Biochemist: The target is the response regulatory domain of TodT, a response regulator from Pseudomonas putida.

Target sequence: VIYILDDDNAVLEALSSLVRSIGLSVECFSSASVFLNDVNRSACGCLILDVRMPEMSGLDVQRQLKELGEQIPIIFISGHGDIPMAVKAIKAGAVDFFTKPFREEELLGAIRAAL

Starting binder sequence: PSRQEVLDVLLDFGMERRSAEAVVRELAGHPREWGERATIAVRLIRVVARQRDKVGSLRSIVETFGEDDDIVSRVLHRAFRVVLADQIRREAQ

Predicted complex (target, then binder):
Amino acid sequence: VIYILDDDNAVLEALSSLVRSIGLSVECFSSASVFLNDVNRSACGCLILDVRMPEMSGLDVQRQLKELGEQIPIIFISGHGDIPMAVKAIKAGAVDFFTKPFREEELLGAIRAAL
Amino acid sequence: PSRQEVLDVLLDFGMERRSAEAVVRELAGHPREWGERATIAVRLIRVVARQRDKVGSLRSIVETFGEDDDIVSRVLHRAFRVVLADQIRREAQ
């Protein structure tokens, strides 16, 4: 199952549709705290994670998952000029980092590689 | 990743073969840290390869790394010189 965490419901819908288009199951979360409280994250094959969210950043989520002992492959999606964030994310173990706009084919390829 | 996988990524990025081979040898000189360092370097190079502004992206990455990791920083500096040299050649035409 591919998990998607982003506070923007339009982004969740677009990414869900894209991932489902290649036959993968999706579970969406709009709240980082709801996602982090889900103790059955072992079903997660890959997490697509927004960097900038209101109360908790994607990097904070990555850090908390590491503290929980979770080894979920994480692909970040970020907007404007976040290349320094890519360094931090990759050093902390993220498997990929995309800036908007990105090619859908490249994201789907990264998802397949993460599984 | 294997040494060949790292070499292939650097060559695909545009690094001259002798430079790419030197990078691989330098990373291999730290065998206990190979897996972690090679993985980070490869992943960051792939992020840069997707950017329109590769020079600006690599400058930003190098500035962020500068003091944290000697080996990965050197790989990124070599990649930066490749992209900068390519930009200079295009502007000279």
């Amino acid at each position: 199952v591919i998990y998607i965490l982003d506070d923007d419901n339009a982004v969740l819908e677009a990414l869900s549709s894209l991932v489902r288009s290649i036959g993968l199951s999706v579970e969406c979360f709009s709240s980082a705290s709801v996602f982090l409280n889900d103790v059955n994250r072992s079903a997660c094959g890959c997490l697509i994670l927004d960097v900038r969210m209101p109360e908790m950043s994607g990097l904070d989520v990555q850090r908390q998952l590491k503290e929980l002992g979770e080894q979920i492959p994480i692909i970040f999606i970020s907007g404007h000029g976040d290349i320094p964030m890519a360094v931090k994310a990759i050093k902390a173990g993220a498997v990929d980092f995309f800036t908007k706009p990105f090619r859908e084919e490249e994201l789907l390829g990264a998802i397949r590689a993460a599984l | 990743p294997s040494r060949q996988e790292v070499l292939d990524v650097l060559l695909d990025f545009g690094m001259e073969r002798r430079s790419a081979e030197a990078v691989v040898r330098e990373l291999a000189g730290h065998p206990r840290e190979w897996g972690e360092r090679a993985t980070i370097a490869v992943r960051l190079i792939r992020v840069v390869a997707r950017q329109r502004d590769k020079v600006g992206s690599l400058r930003s990455i190098v500035e962020t790394f500068g003091e944290d990791d000697d080996i990965v920083s050197r790989v990124l500096h070599r990649a930066f010189r490749v992209v900068l040299a390519d930009q200079i050649r295009r502007e000279a035409q």

Structural biologist: Every verdict on binding here is computed from the interface of a predicted structure, so neither structures nor outcomes are measured.

Biochemist: The first trial is R50P, in the binder's third helix. What does that arginine touch, and how does the change fare?

Structural biologist: It forms a salt bridge with target D96, hydrogen-bonds to the backbone of F97, and lies against F98 and E106. The change is predicted to weaken binding. Proline makes no lasting target contact, and new polar contacts elsewhere, with target V95 and K91, apparently cannot compensate.

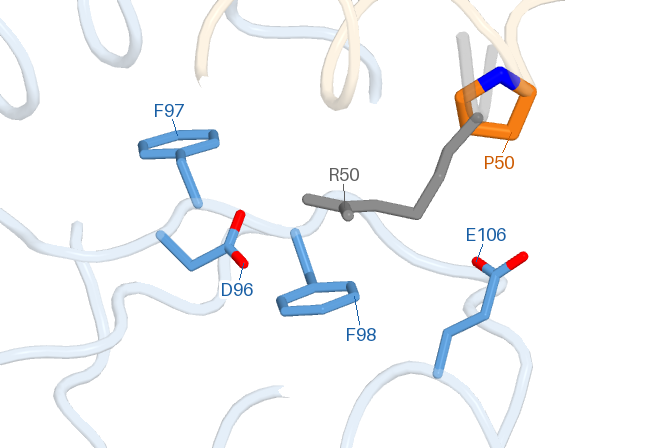
R50P beside target D96, F97, F98 and E106, with the old side chain gray, the new one orange and target residues blue. Here and below, any dashes link polar atoms that lie close in one sampled model; the description keeps to bonds found in a majority of the models.

Biochemist: What about R50N, again from the starting design?

Structural biologist: Asparagine replaces the same link to target D96, F97, F98 and E106. Predicted binding is sharply reduced. The model cannot place this binder reliably, so there are no new contacts to interpret, though a short, neutral side chain probably cannot do arginine's job.

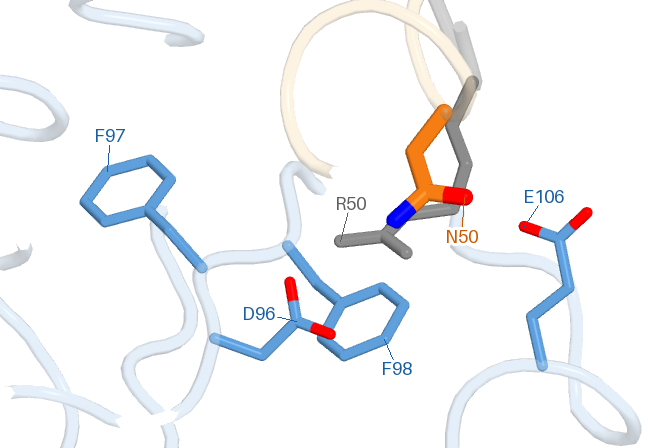
R50N with target D96, F97, F98 and E106.

Biochemist: How does F65L, in the binder's fourth helix, turn out?

Structural biologist: The phenylalanine rests against target V87 and K91. Leucine is predicted to strengthen binding, and this design becomes the running best. It keeps both contacts, while binder S57 now reaches target I83. The smaller hydrophobic side chain may let the helix settle more snugly.

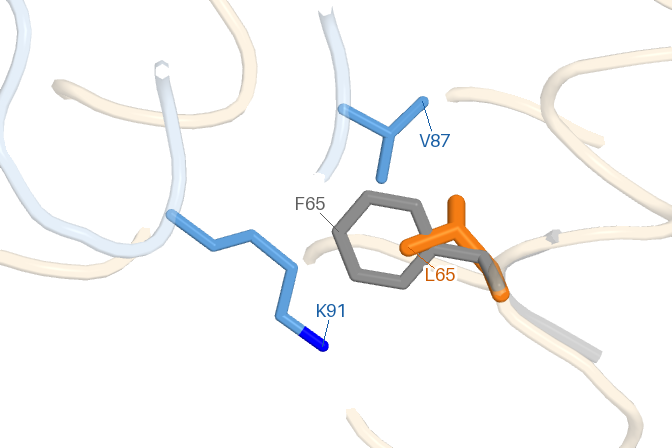
F65L with target V87 and K91.

Biochemist: With L65 carried forward, what does S57A do?

Structural biologist: This serine, also in the fourth helix, touches target I83. Predicted binding is essentially unchanged, so the running best keeps serine. Alanine meets I83 too, suggesting that the hydroxyl contributes little.

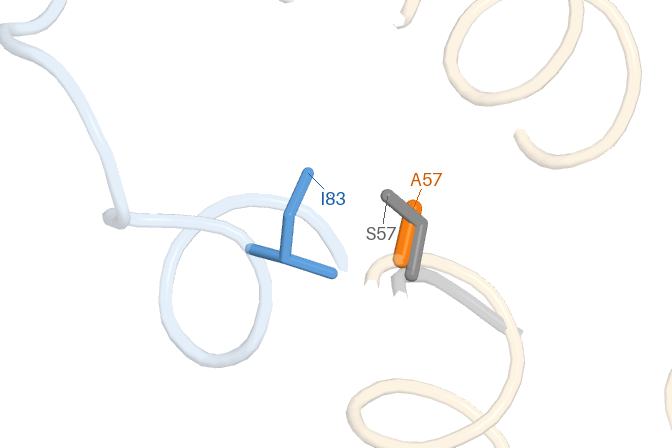
S57A beside target I83.

Biochemist: And R43P, back in the third helix?

Structural biologist: Binder R43 lies along target I90 and V95 and hydrogen-bonds to the backbone of A94. The calculation disfavors the change. Proline still touches I90 and V95, but the hydrogen bond is gone. That loss, perhaps together with strain in the helix, is the likely cost.

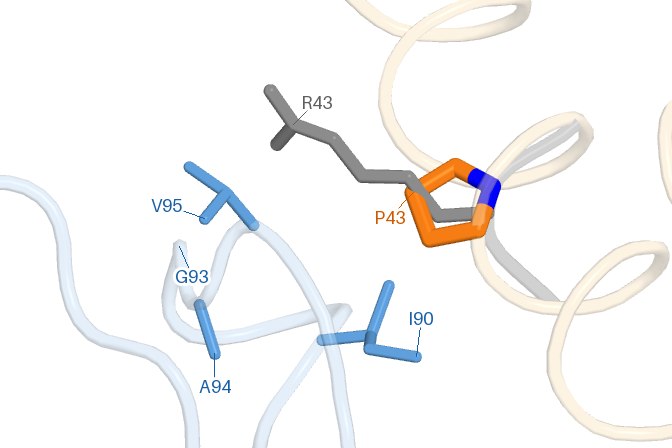
R43P with target I90, G93, A94 and V95.

Biochemist: What happens one position along, with L44P?

Structural biologist: The leucine sits against target V87 and I90. With proline, the design is much less likely to bind, by the model. Position 44 retains only I90, binder R43 loses its hydrogen bond to target A94, and binder T64 leaves V87. Binder S60 shifts from target I83 to P84, and polar contacts form with target K91. Proline probably both removes hydrophobic bulk and distorts the helix, disturbing the wider interface.

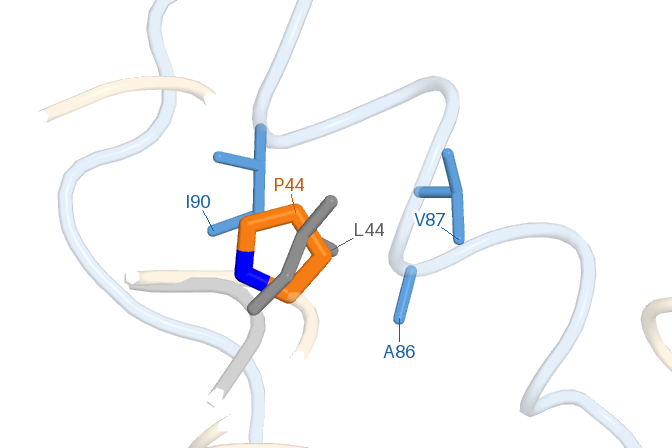
L44P with target A86, V87 and I90.

Biochemist: What does the model make of T64N?

Structural biologist: This fourth-helix threonine contacts target P84 and V87. The change is neither favored nor disfavored, and threonine stays. Asparagine touches the same pair, although binder L65 loses contact with target K91. The position seems able to accept another modest polar side chain.

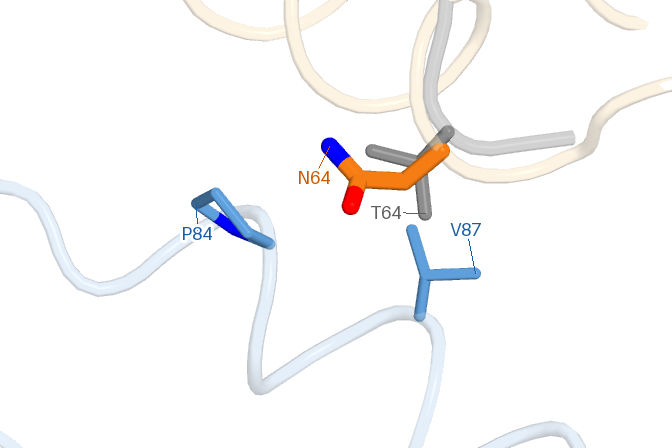
T64N beside target P84 and V87.

Biochemist: How about R43W?

Structural biologist: Here tryptophan replaces the arginine that meets target I90, V95 and the backbone of A94. It is predicted to weaken binding greatly. No trustworthy arrangement of the complex emerges, so the reason is uncertain. A rigid ring system may be unable to copy the way arginine lies along nonpolar residues while its tip reaches the backbone.

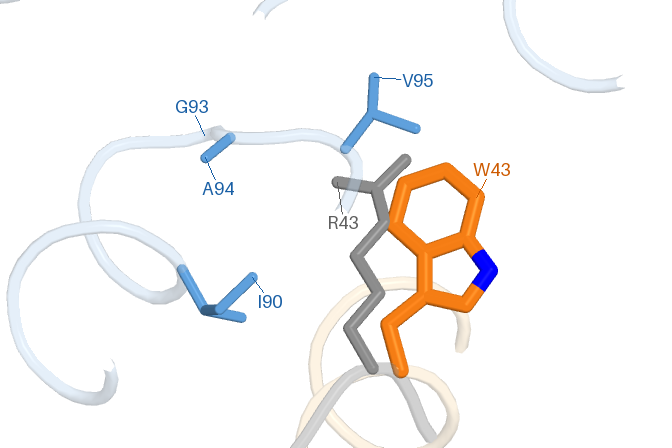
R43W with target I90, G93, A94 and V95.

Biochemist: What comes of E16S?

Structural biologist: Binder E16 sits in a loop and has no persistent contact with the target. Predicted binding stays about level, and the change is not kept. Serine makes no such contact either, so this charge probably matters little to the interface.

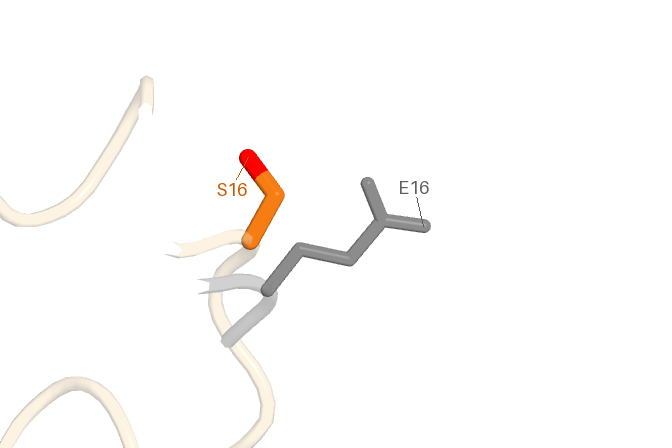
E16S, with no target residue close enough to be drawn.

Biochemist: And I61K, in the fourth helix?

Structural biologist: The isoleucine nestles against target I83 and V87. Lysine is strongly disfavored by the calculation. It touches I83 and P84 and hydrogen-bonds to the backbone of target G81, but gives up V87. Binder S57 and S60 also leave I83, and binder T64 leaves P84. Contacts appear elsewhere, including a salt bridge from binder R50 to target E106, yet putting a charge on this hydrophobic patch probably costs more than they return.

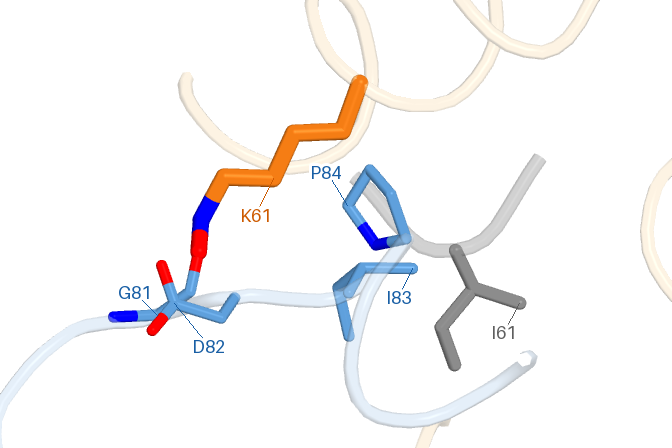
I61K, with the old binder laid onto the new pose, beside target G81, D82, I83 and P84.

Biochemist: What is the result of S57V?

Structural biologist: The serine's partner is again target I83. There is no appreciable shift in predicted binding, so the running best stands. Valine keeps that contact while binder Q51 loses its own with I83. Extra hydrophobic bulk here seems to bring no net benefit.

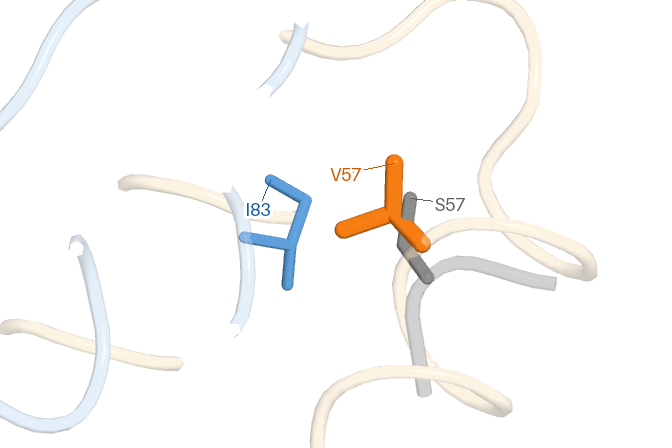
S57V beside target I83.

Biochemist: How does H77L, in the binder's fifth helix, fare?

Structural biologist: The histidine has no stable contact with the target. Predicted binding is improved, and L77 joins L65 in the running best. Leucine does not engage the target either, but target K91 gains a salt bridge with binder D68 and a hydrogen bond with binder S73, while parting from L65. The effect may be indirect, through the seating of the fifth helix. Those same two contacts also appear with L44P, so they do not guarantee a gain.

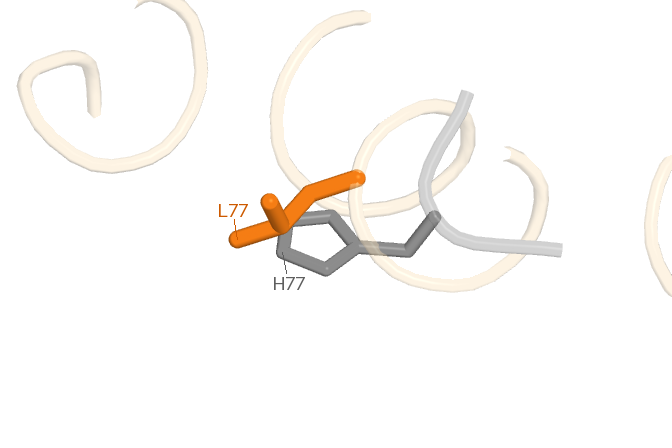
H77L, with no target residue near enough to be shown.

Biochemist: What does R50N do on this new background?

Structural biologist: The arginine still bridges to target D96, bonds to the F97 backbone and contacts F98 and E106. Against the running best, the variant is less likely to bind, by the model. Asparagine only grazes F98 and E106 and makes neither polar link, which suggests that it lacks the necessary reach and charge.

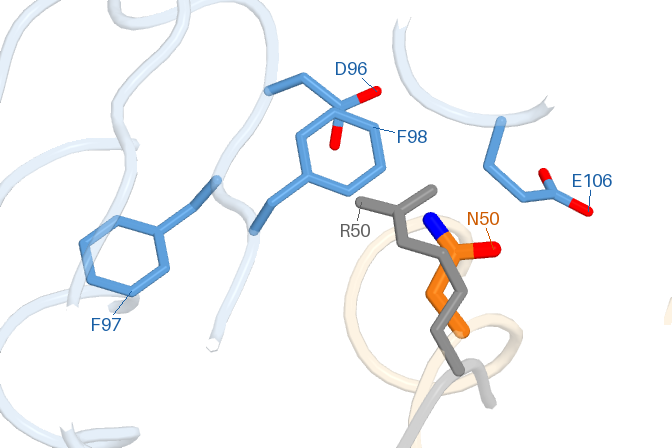
R50N beside target D96, F97, F98 and E106.

Biochemist: And I61Y?

Structural biologist: Tyrosine replaces the isoleucine lying against target I83 and V87. Predicted binding is reduced. The ring keeps both partners, but binder R43 loses its hydrogen bond to target A94, and binder Q51 leaves I83. Binder V47 gains target I90, and the contact between binder R50 and target E106 becomes a salt bridge. Taken with the lysine result, this suggests that the site suits a compact, nonpolar side chain.

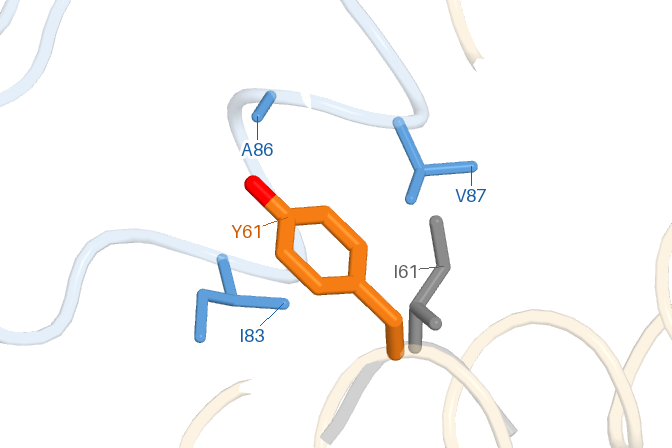
I61Y with target I83, A86 and V87.

Biochemist: What happens with R50I?

Structural biologist: The starting point is arginine's network with target D96, F97, F98 and E106. The change is predicted to weaken binding severely. Isoleucine finds no lasting partner, and binder V47, Q51 and S60 lose their contacts with target F97, T99 and I83, respectively. As with proline and asparagine, the likely problem is the missing long, positively charged side chain.

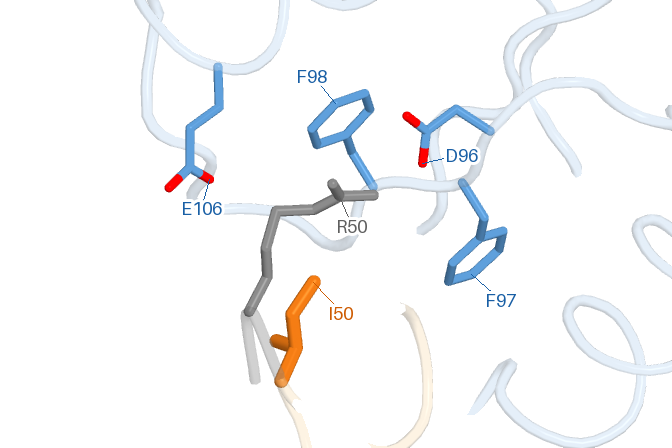
R50I with target D96, F97, F98 and E106.

Biochemist: What about D12G, in the binder's first helix?

Structural biologist: The aspartate makes no sustained contact with the target. Glycine is favored by the calculation and is carried into the running best. It has no target partner either, although binder I40 picks up a contact with target I90, one also present in the starting design. The contacts do not really explain this gain.

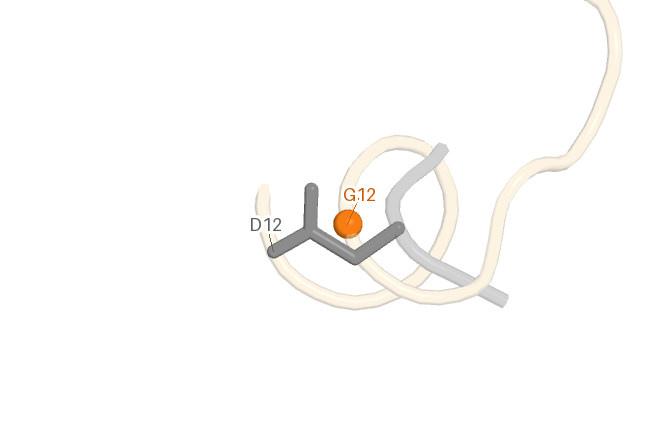
D12G, with no target residue close enough to appear.

Biochemist: How does S57T compare with that running best?

Structural biologist: The serine still touches target I83. Predicted binding is about the same, and serine is retained. Threonine holds the contact while binder Q51 loses I83, just as with valine. The position appears indifferent among these small side chains.

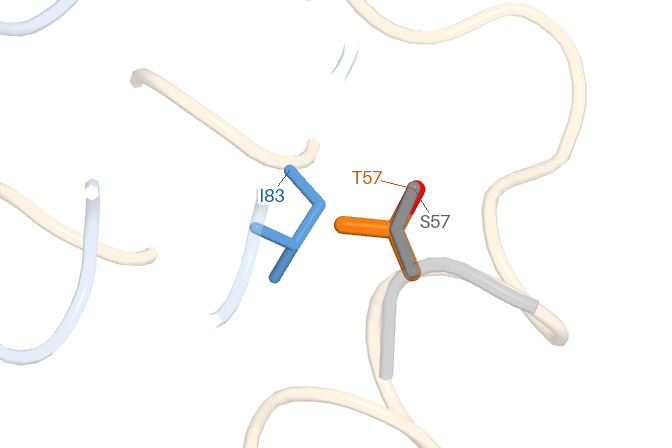
S57T beside target I83.

Biochemist: Which design is best overall?

Structural biologist: It is the one carrying F65L, H77L and D12G. By the model, it is far more likely to bind than the starting design, and its interface is predicted with confidence.

Its sequence is: PSRQEVLDVLLGFGMERRSAEAVVRELAGHPREWGERATIAVRLIRVVARQRDKVGSLRSIVETLGEDDDIVSRVLLRAFRVVLADQIRREAQ

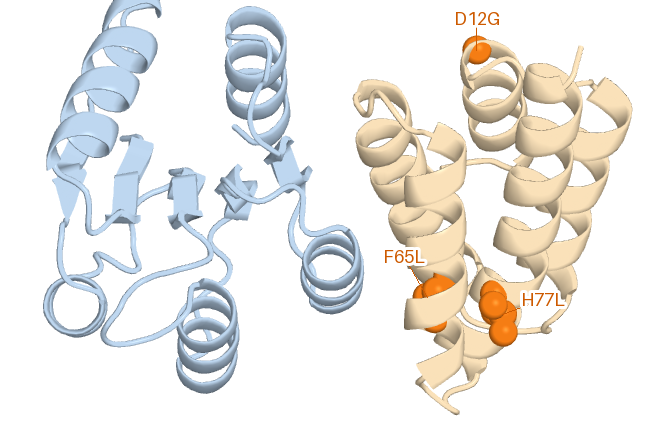
The whole final complex, with the target pale blue, the binder pale orange and the side chains that differ from the start as orange spheres.

Biochemist: So what does this target want from a binder?

Structural biologist: The predictions favor a hydrophobic face against the target's helical residues I83, V87 and I90, supplied by binder I40, L44, I61 and L65. Aliphatic side chains suit it: leucine is preferred to phenylalanine at 65, and isoleucine to tyrosine or lysine at 61.

They also favor two binder arginines. R50 links target D96, the F97 backbone, F98 and E106, while R43 lies along target I90 and V95 and reaches the A94 backbone. Every replacement tried at either position reduces predicted binding. Nearby, binder V47 meets target F97, and binder Q51 hydrogen-bonds to target T99. Target K91 is met by the binder's acidic D68 and D70 and the polar S73.

Binder positions 16, 57 and 64 tolerate the changes tried, and L77 and G12 are favored without direct contact, so positions outside the interface deserve attention too. The predictions argue against proline at 43, 44 or 50 in the third helix, a charge or a large ring at 61, and giving up either arginine.